Student: What is the target, and where does the binder sit on it?

Tutor: It is a Thermoactinomycetaceae protein annotated as proteasome lid subunit RPN8/RPN11, with a Jab1/MPN metalloenzyme (JAMM) motif. The site is a helix bearing both hydrophobic and charged side chains, together with nearby loops rich in aromatic rings.

Student: The target sequence is: MTSLKIGFDQGEVDYLVKPSHLSIRASVIHQIRTYCCERFPLEGYGILAGQAMEISHFFPIPCQTNGACTFAFDPRVYLETLKRMRNDQLDWIGIVHSHPLTNAFPSARDLKNWHFSDKSCWIFSWKDSDYQLSAYYIHQNKVIPIMYEIIGTTY

The starting design, a minibinder of 70 residues, is: MIQRLAKVLQIEAQYSGKGKSAADSEEIHDMAFKIMQLYDSGKGVTQAQLEEMADKLEKKLADLVEAVDQ

This is the structural model for those sequences.
């Protein structure tokens, strides 16, 4: 069967198309928080990787720019990360970056510079000490929120 | 040389979500990685040989971009 219609819920269309869910290990969220908060006031960036749409790894990658997000990764770290992921049979699932002073929603600059339509866009924010991690698929001018599941413990 | 590799990777990333196959992307990444290794080691290659390898990589990227844009 190529699709499942049993239990269709009007408010969760994306969730009803396939049985698989996007999930992230709590330990990965802790690594994202630690790395991104230490980079304040600069944005942190990294690749989220795993298998079967379960994010199990965070690979921090410096960007070449000091300004607004362009997703222009440092080539040495980027290539080494891709080689490691291929050797460990990890899929590239998404890209996370931080918004240290704004909420966890894509900015106009994020949308302009996003060219990864097959990857999820993850944003970590701690505006007003309110930690948020949000995920989106972005295709051209369309931002689609992703409902994801947090699994496991931080240790 | 590293700046040339960075430009190739940035352009390739813009097409990977639009690309035809992961194998093409992996080939570009492997070529770039080999050039980086040889450049950093300074052994077994001349500057002219490194530049020839970079030319071939840029040609492979151009072919990928053309195929996607059609």
């Amino acid at each position: 069967m190529t699709s499942l219609k049993i239990g269709f819920d009007q408010g969760e269309v994306d969730y009803l198309v396939k049985p698989s869910h996007l999930s992230i290990r709590a330990s990965v969220i802790h690594q994202i928080r630690t790395y991104c908060c230490e980079r304040f006031p600069l944005e942190g960036y990294g690749i989220l990787a795993g298998q079967a749409m379960e994010i199990s790894h965070f690979f921090p990658i410096p960007c070449q720019t000091n300004g607004a997000c362009t997703f222009a990764f440092d080539p040495r770290v980027y290539l080494e990360t891709l080689k490691r992921m291929r050797n460990d049979q990890l899929d590239w699932i998404g890209i996370v970056h931080s918004h240290p002073l704004t909420n966890a929603f894509p900015s106009a600059r994020d949308l302009k510079n996003w060219h990864f339509s097959d990857k999820s866009c993850w944003i970590f924010s701690w505006k007003d000490s309110d930690y948020q991690l949000s995920a989106y698929y972005i295709h051209q001018n369309k931002v689609i929120p992703i409902m994801y599941e947090i699994i496991g413990t931080t240790y | 040389m590293i700046q040339r590799l960075a430009k190739v990777l940035q352009i390739e990333a813009q097409y990977s979500g639009k690309g035809k196959s992961a194998a093409d992307s992996e080939e570009i990444h492997d070529m770039a990685f080999k050039i980086m290794q040889l450049y950093d080691s300074g052994k077994g290659v001349t500057q002219a040989q490194l530049e020839e390898m970079a030319d071939k990589l840029e040609k492979k990227l151009a072919d990928l971009v053309e195929a996607v844009d059609q």

How do they meet?

Tutor: Every structure and outcome here is a computed prediction, not a measurement. The binder's first helix runs past target P75, Y78 and L79 toward the loop carrying H115 and F116. Its second helix follows the target's helix from R76 to R86. Each mutant is compared with the parent, meaning the best design so far.

Student: Take L9K with F33A. Binder L9, in the first helix, rests on target P75, Y78 and L79, and binder F33, in the second, covers target L79, E80 and K83. Would this mutant be preferred over the parent?

Tutor: No, the parent is predicted to bind far better. The mutant has no reliable placement on the target. Adding a charge and removing a ring probably spoils the hydrophobic cover around target L79, though the two effects cannot be separated.

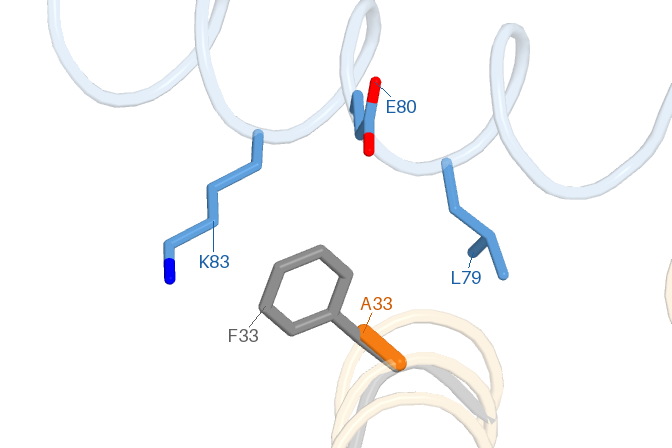
F33A laid onto the parent's pose near target L79, E80 and K83, with the old side chain gray, the new one orange and target residues blue. Only one of the repeated predictions is pictured each time, with dashes for its possible hydrogen bonds; the discussion ignores those that don't recur across predictions.

Student: Binder Q14, in the first helix, lies against target H115. With Q14M, would the complex be more or less stable?

Tutor: About equally stable in the prediction, so the parent stays. Methionine meets the same histidine, which suggests that this contact does not need glutamine's amide.

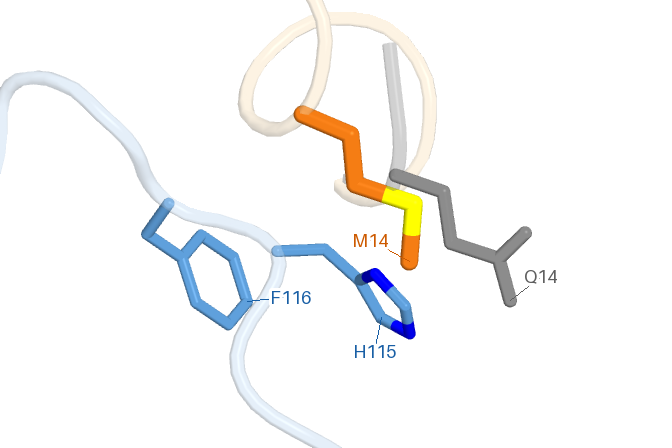
Q14M beside target H115 and F116.

Student: Binder D40, in the second helix, forms a salt bridge with target R76. Does binding get worse or better with D40W?

Tutor: Much worse, the prediction says, and no dependable pose emerges. Tryptophan is bulky and cannot balance arginine's positive charge, and either property could be responsible.

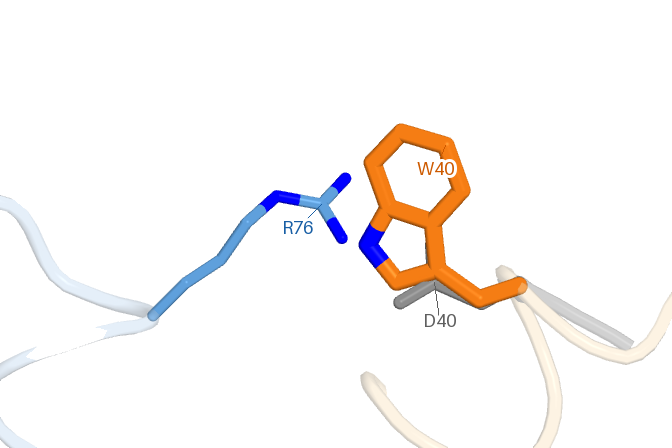
D40W laid onto the parent's pose beside target R76.

Student: Should I prioritize L9Y, which replaces the leucine lying on target P75, Y78 and L79?

Tutor: No, predicted binding falls. Tyrosine still meets target P75 and Y78 and adds a hydrogen bond to the backbone of F73, but it loses L79. The new bond apparently does not make up for leucine's fit against the helix.

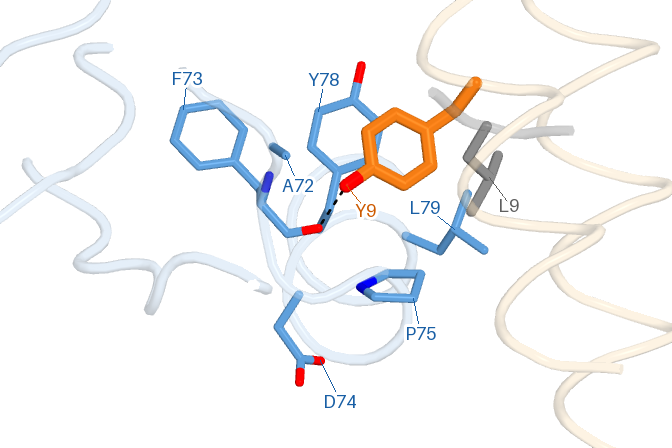
L9Y among target F73, P75, Y78 and L79.

Student: Q10F and A13P come together in the first helix. Binder Q10 only grazes target A72, and binder A13 sits against target F116. Would this mutant be preferred?

Tutor: Yes, it is predicted to bind better, and it becomes the parent. Binder F10 lies against target A72 and H115, while binder P13 meets target H115 and F116. Both rings plausibly bury more nonpolar surface against the loops. Proline may also reshape the binder's helix locally, but neither edit can be credited alone.

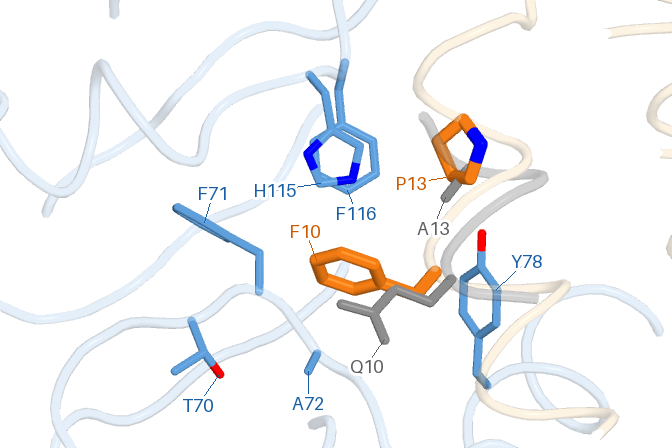
Q10F and A13P near target F71, A72, Y78, H115 and F116.

Student: In this new parent, binder D40 still pairs with target R76. If D40Q goes in, is the complex more or less stable?

Tutor: It is computed to be far less stable, with no trustworthy binding arrangement. Glutamine is polar and much smaller than tryptophan, so the missing charge now looks a likelier explanation than bulk.

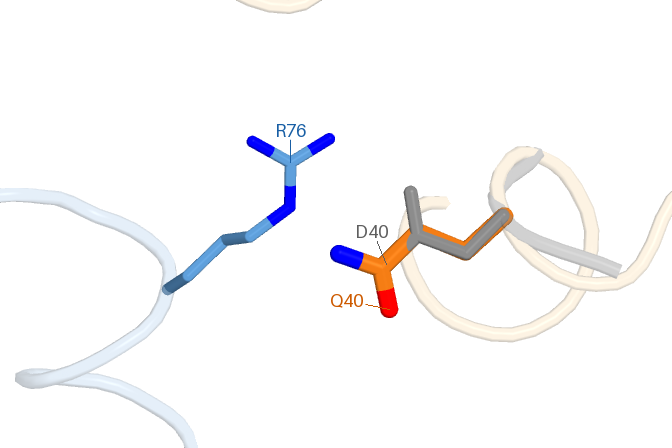
D40Q superimposed on the parent's pose near target R76.

Student: And D40L, replacing that same partner of target R76: worse or better?

Tutor: Predicted binding is much worse, and again the pose is uncertain. Leucine branches much as aspartate does, so a similar shape seems no substitute for the carboxylate.

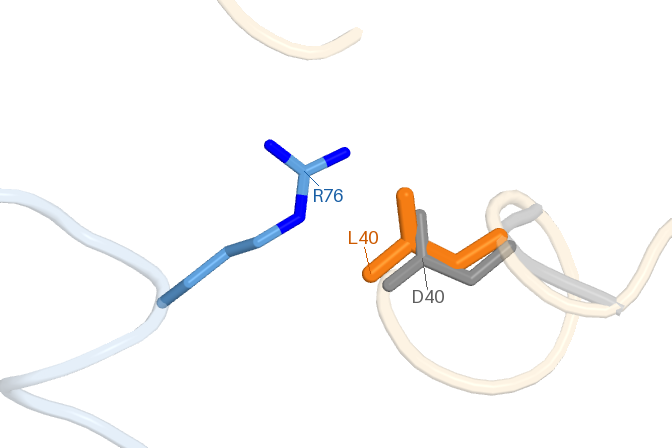
D40L laid onto the parent's pose next to target R76.

Student: Binder F33 covers target L79, E80 and K83. Should I prioritize F33Y?

Tutor: There is no particular reason to, as expected binding is about the same, and the parent keeps F33. Tyrosine preserves the packing and adds a hydrogen bond to target E80. That bond may gain little because both groups could otherwise bond to water.

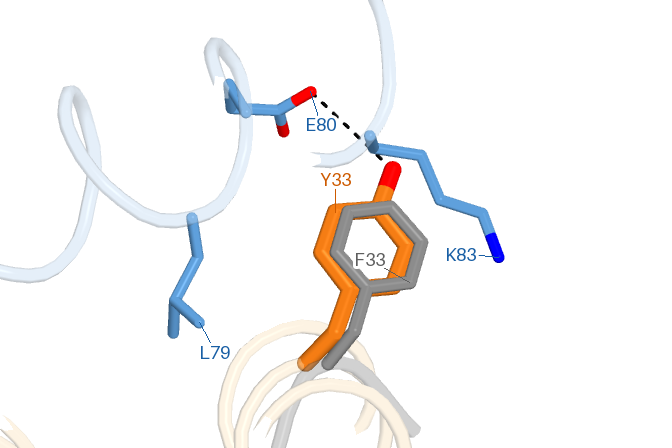
F33Y against target L79, E80 and K83.

Student: Now L9Y and Q14M are combined, changing the leucine on target P75, Y78 and L79 and the glutamine on target H115. Is this mutant preferred over the parent?

Tutor: No, the parent's modelled binding is far better, and the mutant cannot be placed with confidence. The single edits make tyrosine the likelier cause. They belong to a different parent, however, and the contacts do not explain why this loss is larger.

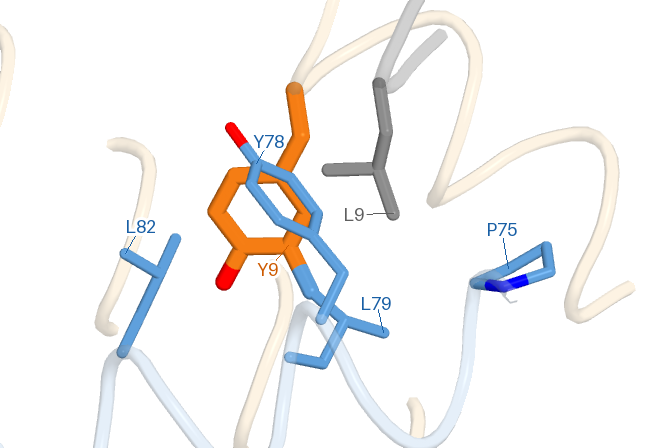
L9Y with target P75, Y78, L79 and L82.

Student: Binder A6, in the first helix, touches target P75, and binder E26, in the second, makes a salt bridge with target R86. Would A6L with E26L make the complex more or less stable?

Tutor: Far less stable, by prediction, with no convincing pose. Leucine may be too large for the space beside target P75, and E26L removes a charge pair. Either or both could account for it.

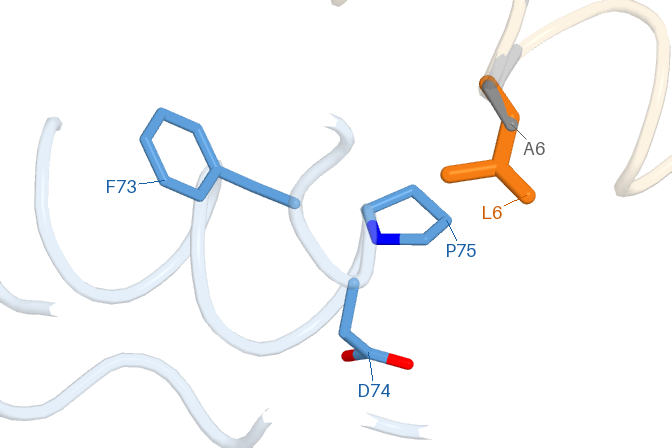
A6L laid onto the parent's pose near target F73, D74 and P75.

Student: E26W also replaces that partner of target R86, and it comes with A32Q, at a second-helix alanine touching target L79. Does binding get worse or better?

Tutor: It is expected to get much worse, and the new contacts are too uncertain to describe. The salt bridge from position 26 is again impossible, and glutamine brings a larger, polar group toward a hydrophobic side chain. Both are plausible costs, but neither is isolated.

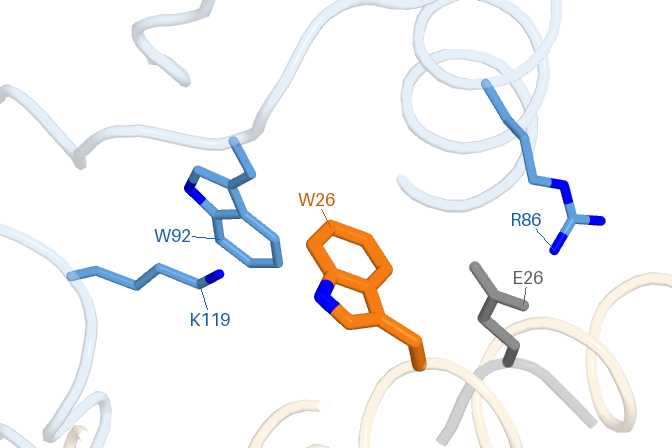
E26W superimposed on the parent's pose near target R86, W92 and K119.

Student: Binder F10 meets target A72 and H115, and binder P13 meets target H115 and F116. Should I prioritize F10W with P13K?

Tutor: No, computed binding falls sharply. The tryptophan lies on target C69 and A72, while the lysine keeps target F116 and hydrogen bonds to the backbone of F71. Neither now rests on target H115, so the larger side chains may fit these loops less well.

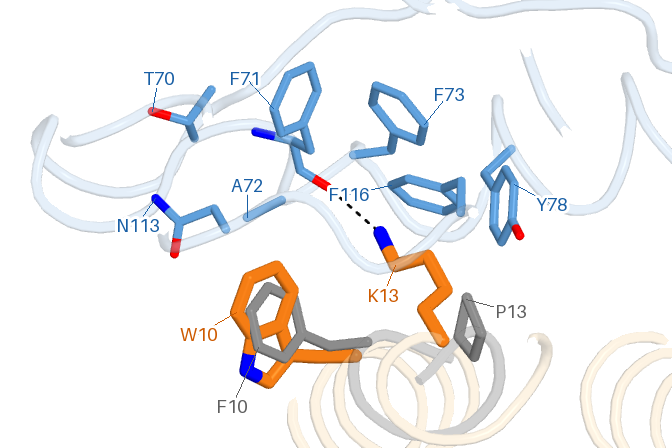
F10W and P13K among target F71, A72, F73, Y78 and F116.

Student: Binder E26 and D30, both in the second helix, each form a salt bridge with target R86. Would E26D with D30E be preferred over the parent?

Tutor: No, the parent is predicted to bind far better. Yet both new acids still pair with target R86, and binder E30 also packs against it and bridges to target K83. The contacts do not explain the loss. Side-chain length may matter here, since the charge is unchanged.

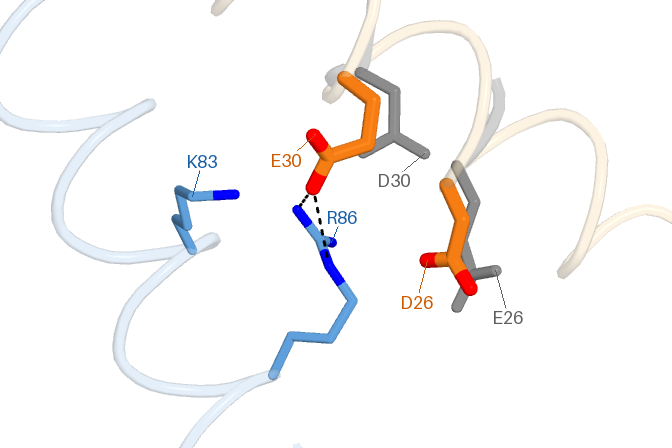
E26D and D30E beside target K83 and R86.

Student: F33W changes the ring over target L79, E80 and K83, and D40N changes the acid paired with target R76. With both, is the complex more or less stable?

Tutor: Much less stable as modelled, with no well-defined pose. Asparagine is close to aspartate in size but neutral, so the result fits the other edits at binder position 40. The larger ring at 33 could contribute too.

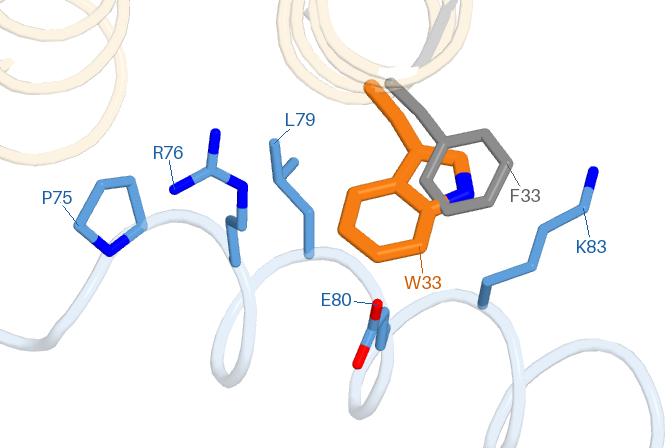
F33W laid onto the parent's pose near target P75, R76, L79, E80 and K83.

Student: Binder I2, at the start of the first helix, leans on target R76. Is binding worse or better with I2A plus F33Y, at the ring covering target L79, E80 and K83?

Tutor: Worse, according to the prediction. The tyrosine keeps its packing and again bonds to target E80, while the alanine only brushes target P75. Because F33Y alone is neutral in this parent, the loss points to I2A, probably through lost packing against the arginine.

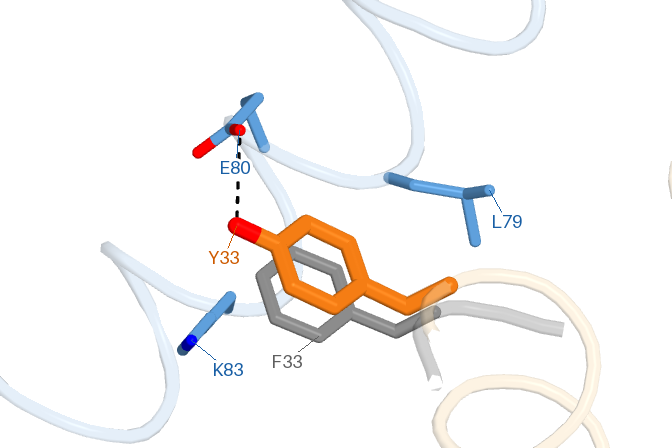
F33Y near target L79, E80 and K83.

Student: Should I prioritize L9F, at the leucine touching target P75, Y78 and L79?

Tutor: No, predicted binding drops. Phenylalanine contacts target Y78, L79 and L82, with a backbone hydrogen bond to Y78, and the binder shifts. Binder I2 gains target P75 and L79, and binder L5 also reaches L79. Meanwhile binder F10, H29 and A32 lose their packing on target A72, L82 and L79, respectively. As with tyrosine, an aromatic ring seems to suit this position less well than leucine.

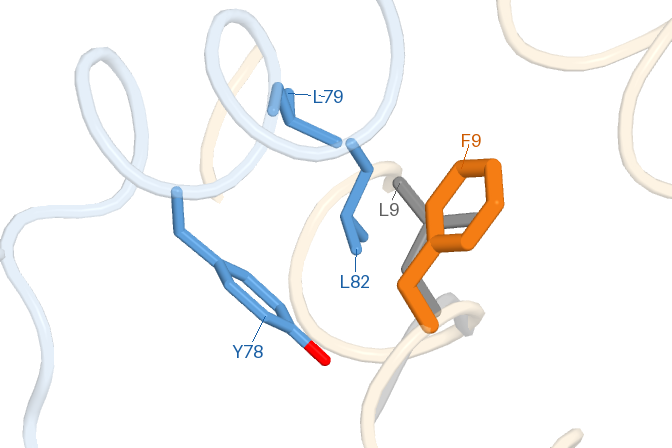
L9F near target Y78, L79 and L82, with the parent laid onto the mutant's pose.

Student: Binder H29, in the second helix, rests on target L82. Would H29Y be preferred over the parent?

Tutor: Yes, it is predicted to bind better, and it becomes the parent. The tyrosine itself only skims target L82 and R86, but the pose moves. Binder I2 gains target P75 and L79, and binder Q3 gains P75. Binder L9 gives up packing on target P75 and Y78, as binder F10 does on target A72. The benefit may come from this reseating, since tyrosine's own contacts do not explain it.

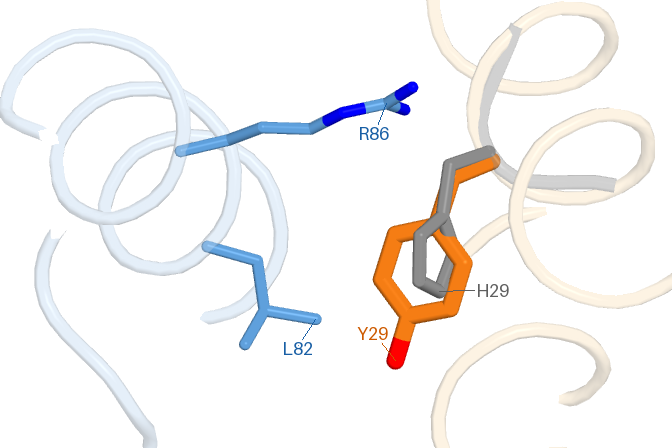
H29Y near target L82 and R86, with the parent laid onto the mutant's pose.

Student: Which design is best overall?

Tutor: The one carrying Q10F, A13P and H29Y. It is predicted to bind far better than the starting design, and its interface is modelled with confidence.

Its sequence is: MIQRLAKVLFIEPQYSGKGKSAADSEEIYDMAFKIMQLYDSGKGVTQAQLEEMADKLEKKLADLVEAVDQ

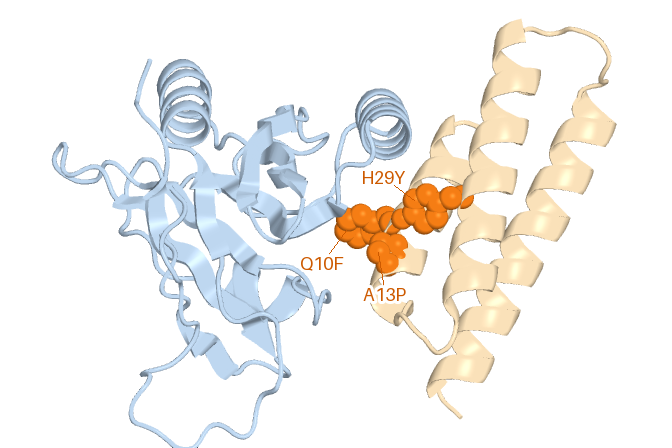
The whole final complex, with the target pale blue, the binder pale orange and the side chains from Q10F, A13P and H29Y as orange spheres.

Student: So what does this target want from a binder?

Tutor: The predictions favor a hydrophobic middle with acids at either end. In the final design, binder I2, L5, A6, L9 and M36 gather around target L79, and binder F33 lies on target L82 and K83. Leucine is favored over phenylalanine or tyrosine at position 9, and isoleucine apparently over alanine at 2. Position 33 accepts phenylalanine or tyrosine, and tyrosine is favored at 29, perhaps for how it seats the binder.

Toward the loops, they favor binder F10 and P13 as a pair. The phenylalanine ends up among target F71, F73, Y78 and F116, and the proline against target W92 and F116. Beside them, binder position 14 tolerates glutamine or methionine.

Among the acids, the clearest case is binder D40 opposite target R76, since every neutral replacement tried brings a large predicted loss. Binder E26 and D30 are best left as they are opposite target R86, although that evidence comes from paired edits.

The predictions argue against neutralizing these acids, swapping their lengths or putting W10 with K13 against the loops. Less certainly, they disfavor bulk at binder positions 6 and 32 and charge at 9. They also discourage trading hydrophobic fit for an extra hydrogen bond.